# Substitutions in a minibinder against a Blastocatellia protein

The target was a metallo-beta-lactamase domain-containing protein from a Blastocatellia bacterium.

Target sequence: MKLIVLGSGTSIPHTTRSAPGYWLETGGGSLLLDISADTLHRMAEEQLDWANLDAIWISHFHLDHCGGLAPFLFGTRAAPETQQRRKPLGLYGPLGFRKILEAIDQADNYRLFKQPFPIELIEIEAGGDFEILPGVQAVTFSTPHTKESLAIRLKDKSGTLVYTSDTGYSEDLAAFPEAQTFS

Starting minibinder: GDDDDVTVIVQASEDEDGDEVITVTVIPDDETVPLVVNLQPDDGHRFRRAVIEIERDDDGNVVRITIEAFYRDEDGEEVVRELRYEFTFDD

Modelled complex:
């Protein structure tokens, strides 16, 4: 399991930091944890295989965490790199995810769901326990941020990763016994 | 939950000025104090990327975590910070 941090900033424009985006390589494929508008450029700049990305996880609906999703899907609809793709793209996020993406899609008929490959959009509740990629188990839990905000624990043969997204000031993750006791 | 697993947590938080801070926390599965690494760039440096890798021995014990953080300085030159955390589980 290998994590590549593409951005560590906020939605505020910044000369030295880009908004959040995290590329995770697992034994079961590639997973993007959140996708800001900056993440698109950052993936290309770092020569990541975005055309073959297997899944995207959305932690919550602040635009610095999901605002790159619609532009990304608009691009993959037409990009030469995706025209021969047959494997699905998994889109995972909290309850309300479909409604938000459909509202953006319908605003100007962007046809975001008309990809050359299948889209699988799955809404996840807190306490979700599911296989997000082959051999990669995910468990979700609420975080004190937005109403829908979820942290995710990802486990494969090589390791365990917890991505909390935004939490609060200086919270000690040792105060989340569930993160330490998940197996 | 097997007892020799190590959890790596990537967390976004805000400092007192409202700036988002990304931390990587390494939590052993025992009573050991968590190790926290802040990825925030120095003033005038630009964050480029960070890479976190976990190395295991043949028995599946975590033996090393490598954190490589890549920045650009004010002149556009690459600055690399590398942190290695070594673990022994012979107890």
């Amino acid at each position: 399991m290998k994590l590549i941090v593409l951005g560590s900033g906020t939605s505020i424009p910044h000369t030295t930091r880009s908004a959040p985006g995290y590329w995770l390589e697992t034994g079961g494929g590639s997973l993007l944890l959140d996708i800001s508008a900056d993440t698109l450029h950052r993936m290309a700049e770092e020569q990541l295989d975005w055309a073959n990305l297997d899944a995207i996880w959305i932690s919550h609906f602040h635009l610095d965490h999901c605002g790159g999703l619609a532009p990304f899907l608009f691009g993959t609809r037409a990009a030469p790199e995706t025209q021969q793709r047959r494997k699905p793209l998994g889109l995972y996020g909290p309850l309300g995810f479909r409604k938000i993406l459909e509202a953006i899609d319908q605003a100007d008929n962007y046809r975001l769901f008309k990809q050359p490959f299948p889209i699988e959009l799955i809404e996840i509740e807190a306490g979700g326990d599911f296989e997000i990629l082959p051999g990669v188990q995910a468990v979700t839990f609420s975080t004190p941020h937005t109403k829908e905000s979820l942290a995710i624990r990802l486990k494969d043969k090589s390791g365990t990763l917890v991505y909390t997204s935004d939490t609060g000031y200086s919270e000690d993750l040792a105060a989340f016994p569930e993160a330490q006791t998940f197996s | 939950g097997d007892d020799d697993d190590v959890t790596v947590i990537v967390q976004a938080s805000e400092d007192e000025d409202g700036d988002e801070v990304i931390t990587v926390t390494v939590i052993p599965d025992d009573e050991t104090v968590p190790l926290v690494v802040n990825l925030q760039p120095d003033d005038g440096h630009r964050f480029r990327r960070a890479v976190i890798e976990i190395e295991r021995d043949d028995d599946g014990n975590v033996v090393r975590i490598t954190i490589e953080a890549f920045y650009r300085d004010e002149d556009g030159e690459e600055v690399v910070r590398e942190l290695r955390y070594e673990f022994t589980f012979d107890d």

All structures and outcomes below came from computation, and none was measured experimentally.

## 1. Position 10

Threonine in place of Val10, in the binder's first strand, was predicted to weaken binding. Valine had packed against the target's Leu3 and Tyr22, with backbone hydrogen bonds to Val162 and Thr164. The variant could not be placed reliably. Threonine has nearly valine's shape, so its hydroxyl probably suited these hydrophobic surroundings poorly.

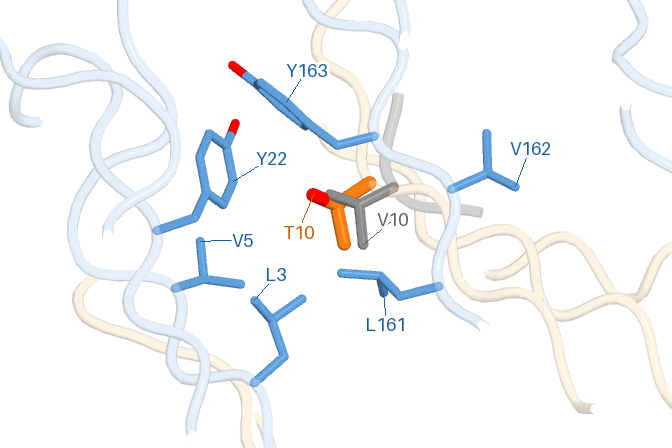
Threonine (new, orange) in place of Val10 (old, gray), laid onto the earlier pose beside target Leu3, Tyr22 and Val162 (blue). Each close-up shows one of several predicted models, with close polar atoms joined by dashes; the description keeps to bonds found in a majority of the models.

## 2. Positions 8 and 50

Phenylalanine in place of Val8, together with leucine in place of Ala50, was also expected to weaken binding. Val8, in the first strand, had rested against the target's Leu161 and paired with the backbone of Val162. Ala50, in the fourth strand, had made both kinds of contact with target Val5. No dependable pose emerged, and either larger side chain could have been responsible.

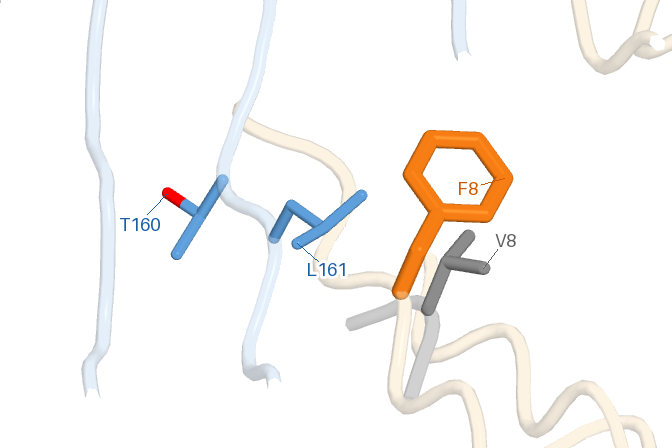
Phenylalanine in place of Val8, with target Thr160 and Leu161.

## 3. Position 5

With threonine in place of Asp5, predicted binding weakened. This loop aspartate had formed a salt bridge with the target's Lys155. The variant's pose was uncertain, but a neutral threonine could not supply that charge pairing.

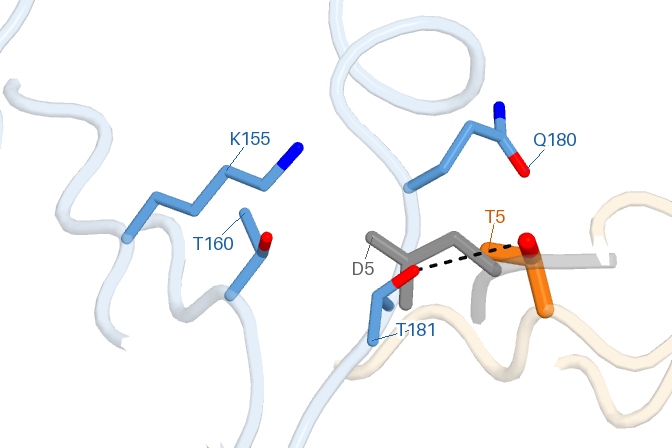
Threonine in place of Asp5, near target Lys155 and Thr160.

## 4. Position 11

Isoleucine in place of Gln11 left predicted binding about the same. The first-strand glutamine had only grazed the target's Thr164, Ser165, Thr167 and Leu173, so there may have been little to lose. The variant's placement was unreliable, and the starting sequence remained the working design.

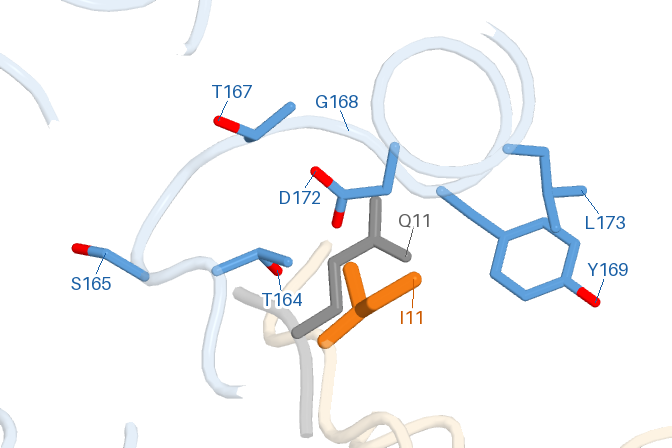
Isoleucine in place of Gln11, with target Thr164, Ser165, Thr167 and Leu173.

## 5. Position 47

Asparagine in place of Phe47 was predicted to weaken binding. In the fourth strand, phenylalanine had leaned on the target's Val5 while its backbone bonded to Thr16. A small polar amide was probably a poor replacement for the ring's nonpolar surface, though no trustworthy pose was available to confirm this.

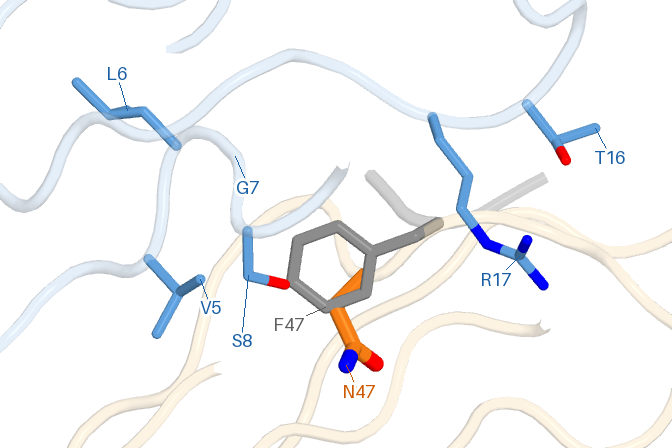
Asparagine in place of Phe47, near target Val5 and Thr16.

## 6. Position 12

Proline in place of Ala12 was predicted to strengthen binding, and this variant became the working design. The first-strand alanine had made a backbone hydrogen bond with the target's Thr167, whereas proline packed against Ser165. The pose shifted: binder Gln11 met target Thr164, binder Phe47 met target Gly7, and binder Arg48 formed a salt bridge with target Glu45. Proline's ring restricts the backbone and may have favored this arrangement.

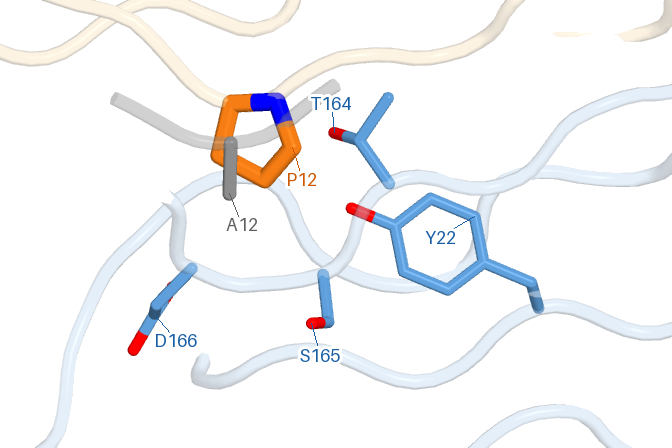
Proline in place of Ala12, with target Tyr22, Thr164 and Ser165.

## 7. Positions 8 and 49

Phenylalanine in place of Val8, now with glutamine in place of Arg49, was predicted to weaken binding greatly. Val8 had contacted the target's Leu161 and paired with the backbone of Thr160 and Val162. Arg49, in the fourth strand, had formed a salt bridge with target Glu46, which neutral glutamine could not reproduce. The variant had no credible pose. Both variants carrying Phe8 had fared poorly, casting suspicion on its bulk without isolating it.

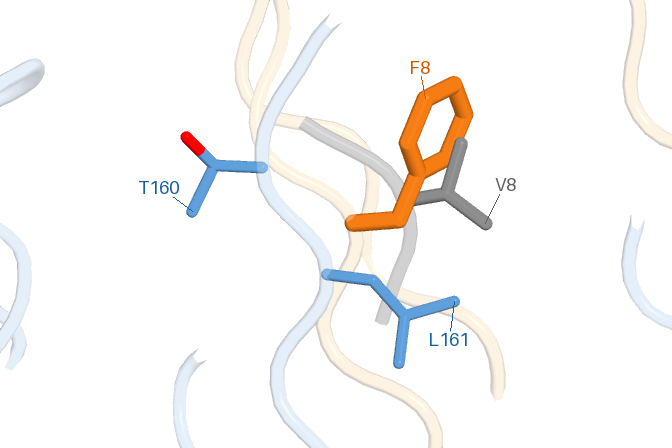
Phenylalanine in place of Val8, beside target Thr160 and Leu161.

## 8. Positions 39 and 46

Methionine in place of Leu39 and tyrosine in place of Arg46 made little difference to predicted binding, and neither was kept. The loop leucine had touched the target's Val5, while methionine found no consistent partner. In the fourth strand, tyrosine preserved arginine's packing against target Thr16 and added Thr15. Elsewhere, binder Glu20, Ile22 and His45 gained contacts while Val8 and Val10 lost some, so the changes may have offset one another.

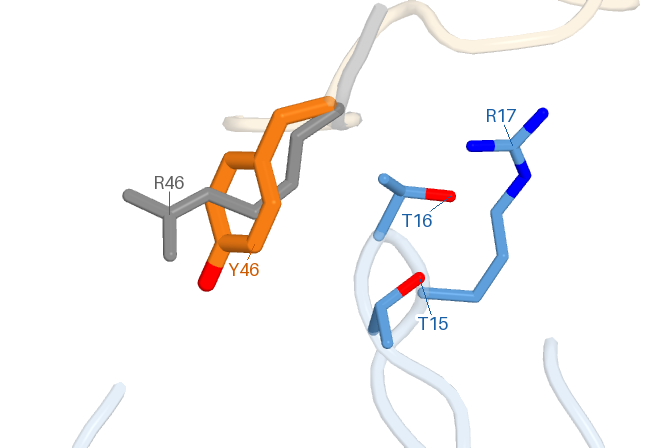
Tyrosine in place of Arg46, with target Thr15, Thr16 and Arg17.

## 9. Positions 20 and 48

Aspartate in place of Glu20, combined with isoleucine in place of Arg48, strengthened predicted binding, and both were carried forward. In the second strand, aspartate still packed against the target's Thr10 but lacked glutamate's backbone hydrogen bond to Arg17, which binder Gln40 now touched. In the fourth strand, isoleucine retained the backbone bond to target Arg42. It gave up the salt bridge with target Glu45 but also removed a positive charge close to Arg42. Relief of that repulsion may have helped, although neither substitution was tested alone.

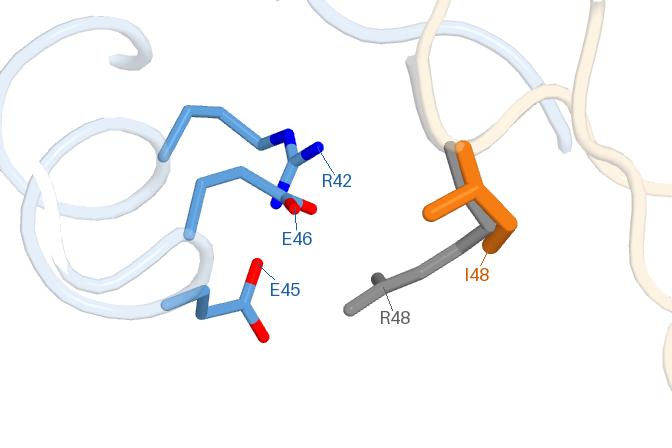
Isoleucine in place of Arg48, near target Arg42, Glu45 and Glu46.

## 10. Position 51

Isoleucine in place of Val51 was expected to weaken binding. Both side chains packed from the fourth strand against the target's Lys2 and Ile4, so the contacts did not explain the result. The extra carbon may have made for a less comfortable fit.

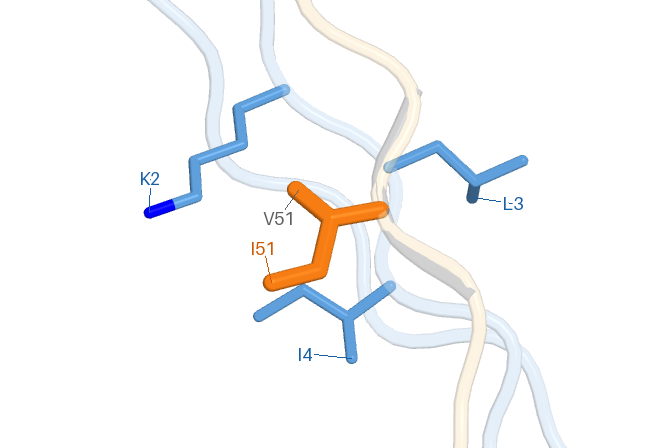
Isoleucine in place of Val51, with target Lys2, Leu3 and Ile4.

## 11. Position 5

Predicted binding weakened with glutamate in place of Asp5. Despite keeping the negative charge, glutamate lost the salt bridge with the target's Lys155 and made no lasting contact. Binder Gln40 also parted from target Arg17. Taken with the threonine variant, this suggested that both aspartate's charge and its short reach mattered.

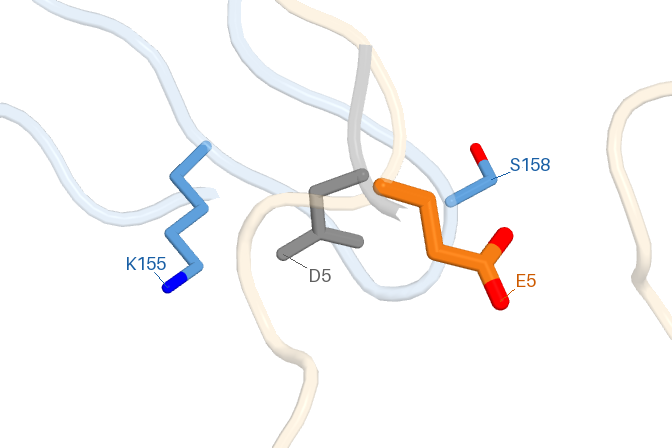
Glutamate in place of Asp5, near target Lys155 and Ser158.

## 12. Position 51

Phenylalanine in place of Val51 was predicted to weaken binding sharply. The ring still met the target's Lys2 and Ile4, but the binder lost Val6's backbone pairing with target Thr160, Val8's packing on target Leu161 and Val10's on target Tyr22. Binder Arg49 also came near the like-charged target Arg42. As with isoleucine, added bulk seemed unwelcome, here perhaps enough to disturb distant contacts.

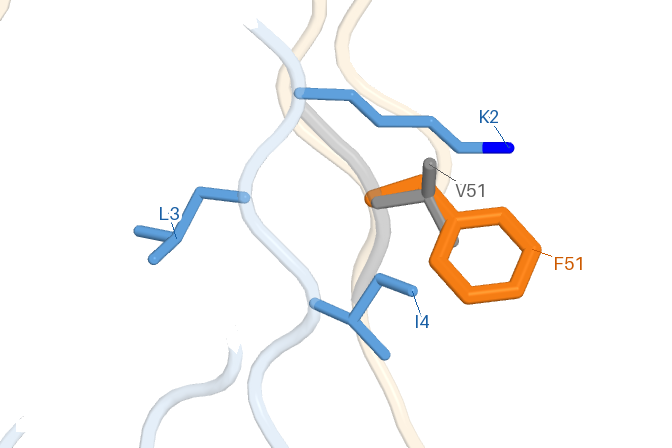
Phenylalanine in place of Val51, with target Lys2, Leu3 and Ile4.

## 13. Positions 12, 48 and 53

Phenylalanine in place of Pro12, valine in place of Ile48 and arginine in place of Glu53 together weakened predicted binding by a wide margin. In the working design, Pro12 had packed against the target's Tyr163 and Ser165 and bonded to the Thr167 backbone. Ile48 had bonded through its backbone to target Arg42, and fourth-strand Glu53 had lain against target Lys2. The variant's position was unresolved. Crowding by phenylalanine and repulsion between arginine and lysine were both plausible, but the substitutions could not be judged separately.

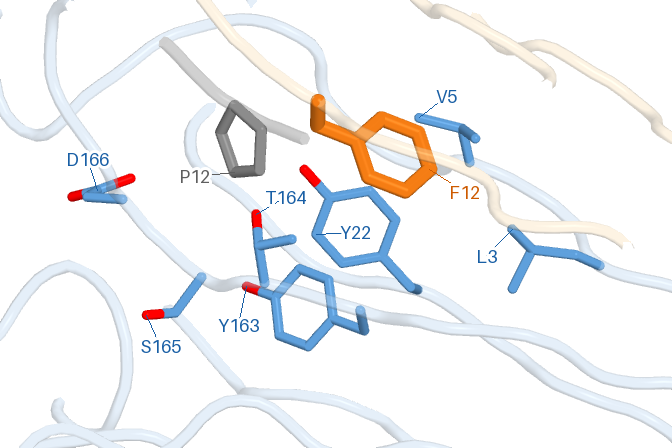
Phenylalanine in place of Pro12, laid onto the earlier pose near target Tyr163, Thr164 and Ser165.

## 14. Positions 28, 50 and 91

Alanine in place of Pro28, leucine in place of Ala50 and asparagine in place of Asp91 were predicted to strengthen binding, and all three entered the working design. Second-strand Ala28 brushed the target's Thr181, where proline had made no regular contact. Neither residue at loop position 91 engaged the target. Leu50 kept alanine's backbone pairing and packing with target Val5, offering more hydrophobic surface.

As the pose shifted, binder Asp20 gained a salt bridge with target Arg17 and binder Ile22 reached target Val5, while the binder's Val8 and Val10 lost some packing. No single substitution could be credited, but leucine's acceptance here pointed further toward Phe8 as the difficulty in the second variant.

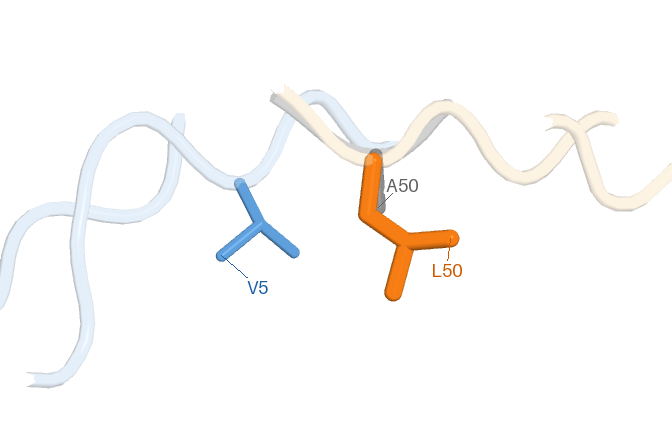
Leucine in place of Ala50, beside target Val5.

## 15. Position 31

Isoleucine in place of Glu31 was expected to strengthen binding and was retained. Neither side chain at this third-strand position made sustained contact with the target, and binder Val10 lost a backbone hydrogen bond to target Thr164. The contacts left the gain unexplained. Isoleucine favors strands, so an effect on the binder's own fold was possible.

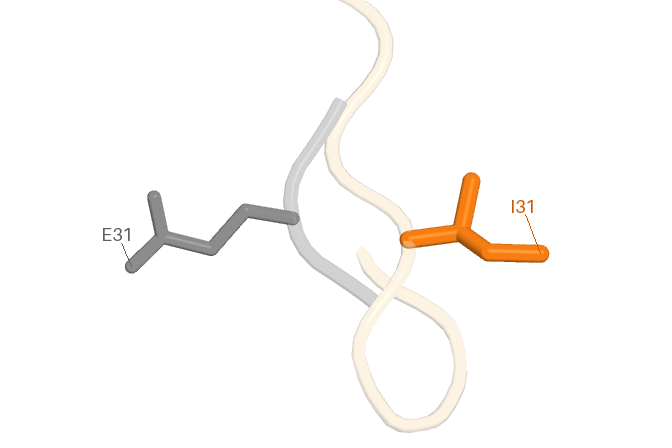
Isoleucine in place of Glu31, with the old binder laid onto the new pose and no target residue close enough to draw.

## 16. Position 50

Tyrosine in place of Leu50 was predicted to weaken binding severely. Leucine's backbone pairing and packing with the target's Val5 disappeared, leaving tyrosine only skimming Leu3. In the shifted pose, binder Ile54 left target Ser158, although binder Val10 regained its bond to target Thr164 and binder Phe47 packed on target Val5. A site that accommodated alanine and leucine was probably too tight for the aromatic ring.

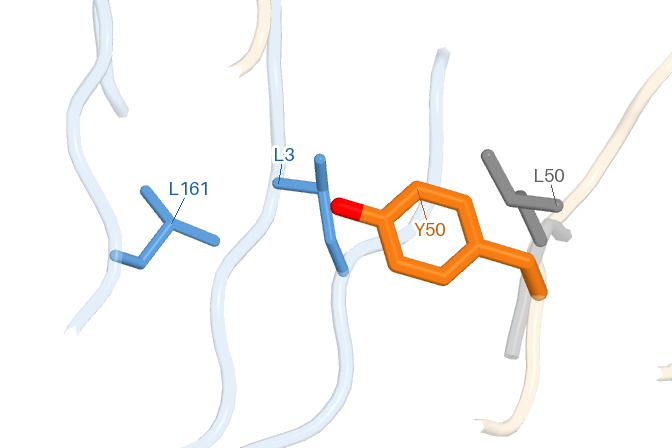
Tyrosine in place of Leu50, with the old binder laid onto the new pose near target Leu3 and Leu161.

## The resulting design and what the target favored

The best design was variant 15, carrying Pro12, Asp20, Ala28, Ile31, Ile48, Leu50 and Asn91. It was predicted to bind far more strongly than the starting design, with a confidently modelled interface.

Final sequence: GDDDDVTVIVQPSEDEDGDDVITVTVIADDITVPLVVNLQPDDGHRFIRLVIEIERDDDGNVVRITIEAFYRDEDGEEVVRELRYEFTFDN

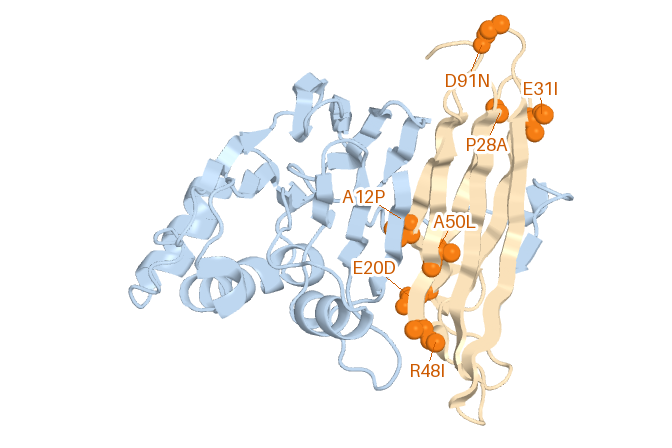
The final complex, with the target pale blue, the binder pale orange and side chains differing from the start as orange spheres.

Backbone pairing along three binder strands carried the modelled interface. Binder Val6, Val8 and Val10 paired with target Thr160, Val162 and Thr164. Binder Leu50, Ile52 and Ile54 paired with target Val5, Leu3 and Met1. Binder Val36 and Asn38, never varied, paired with target Gln180 and Phe182.

On the binder, the predictions favored modest nonpolar side chains along these strands: valine at 10 and 51, probably valine at 8, and leucine at 50. They also favored proline at 12, phenylalanine over asparagine at 47 and, for unclear reasons, isoleucine at 31. Aspartate at 5 suited target Lys155. With less direct evidence, Asp20 suited target Arg17, Arg49 suited target Glu46, and an uncharged residue at 48 suited target Arg42.

The predictions argued against a hydroxyl at binder position 10, a neutral or longer side chain at 5, anything larger than valine at 51, and aromatic bulk at 50 and probably 8.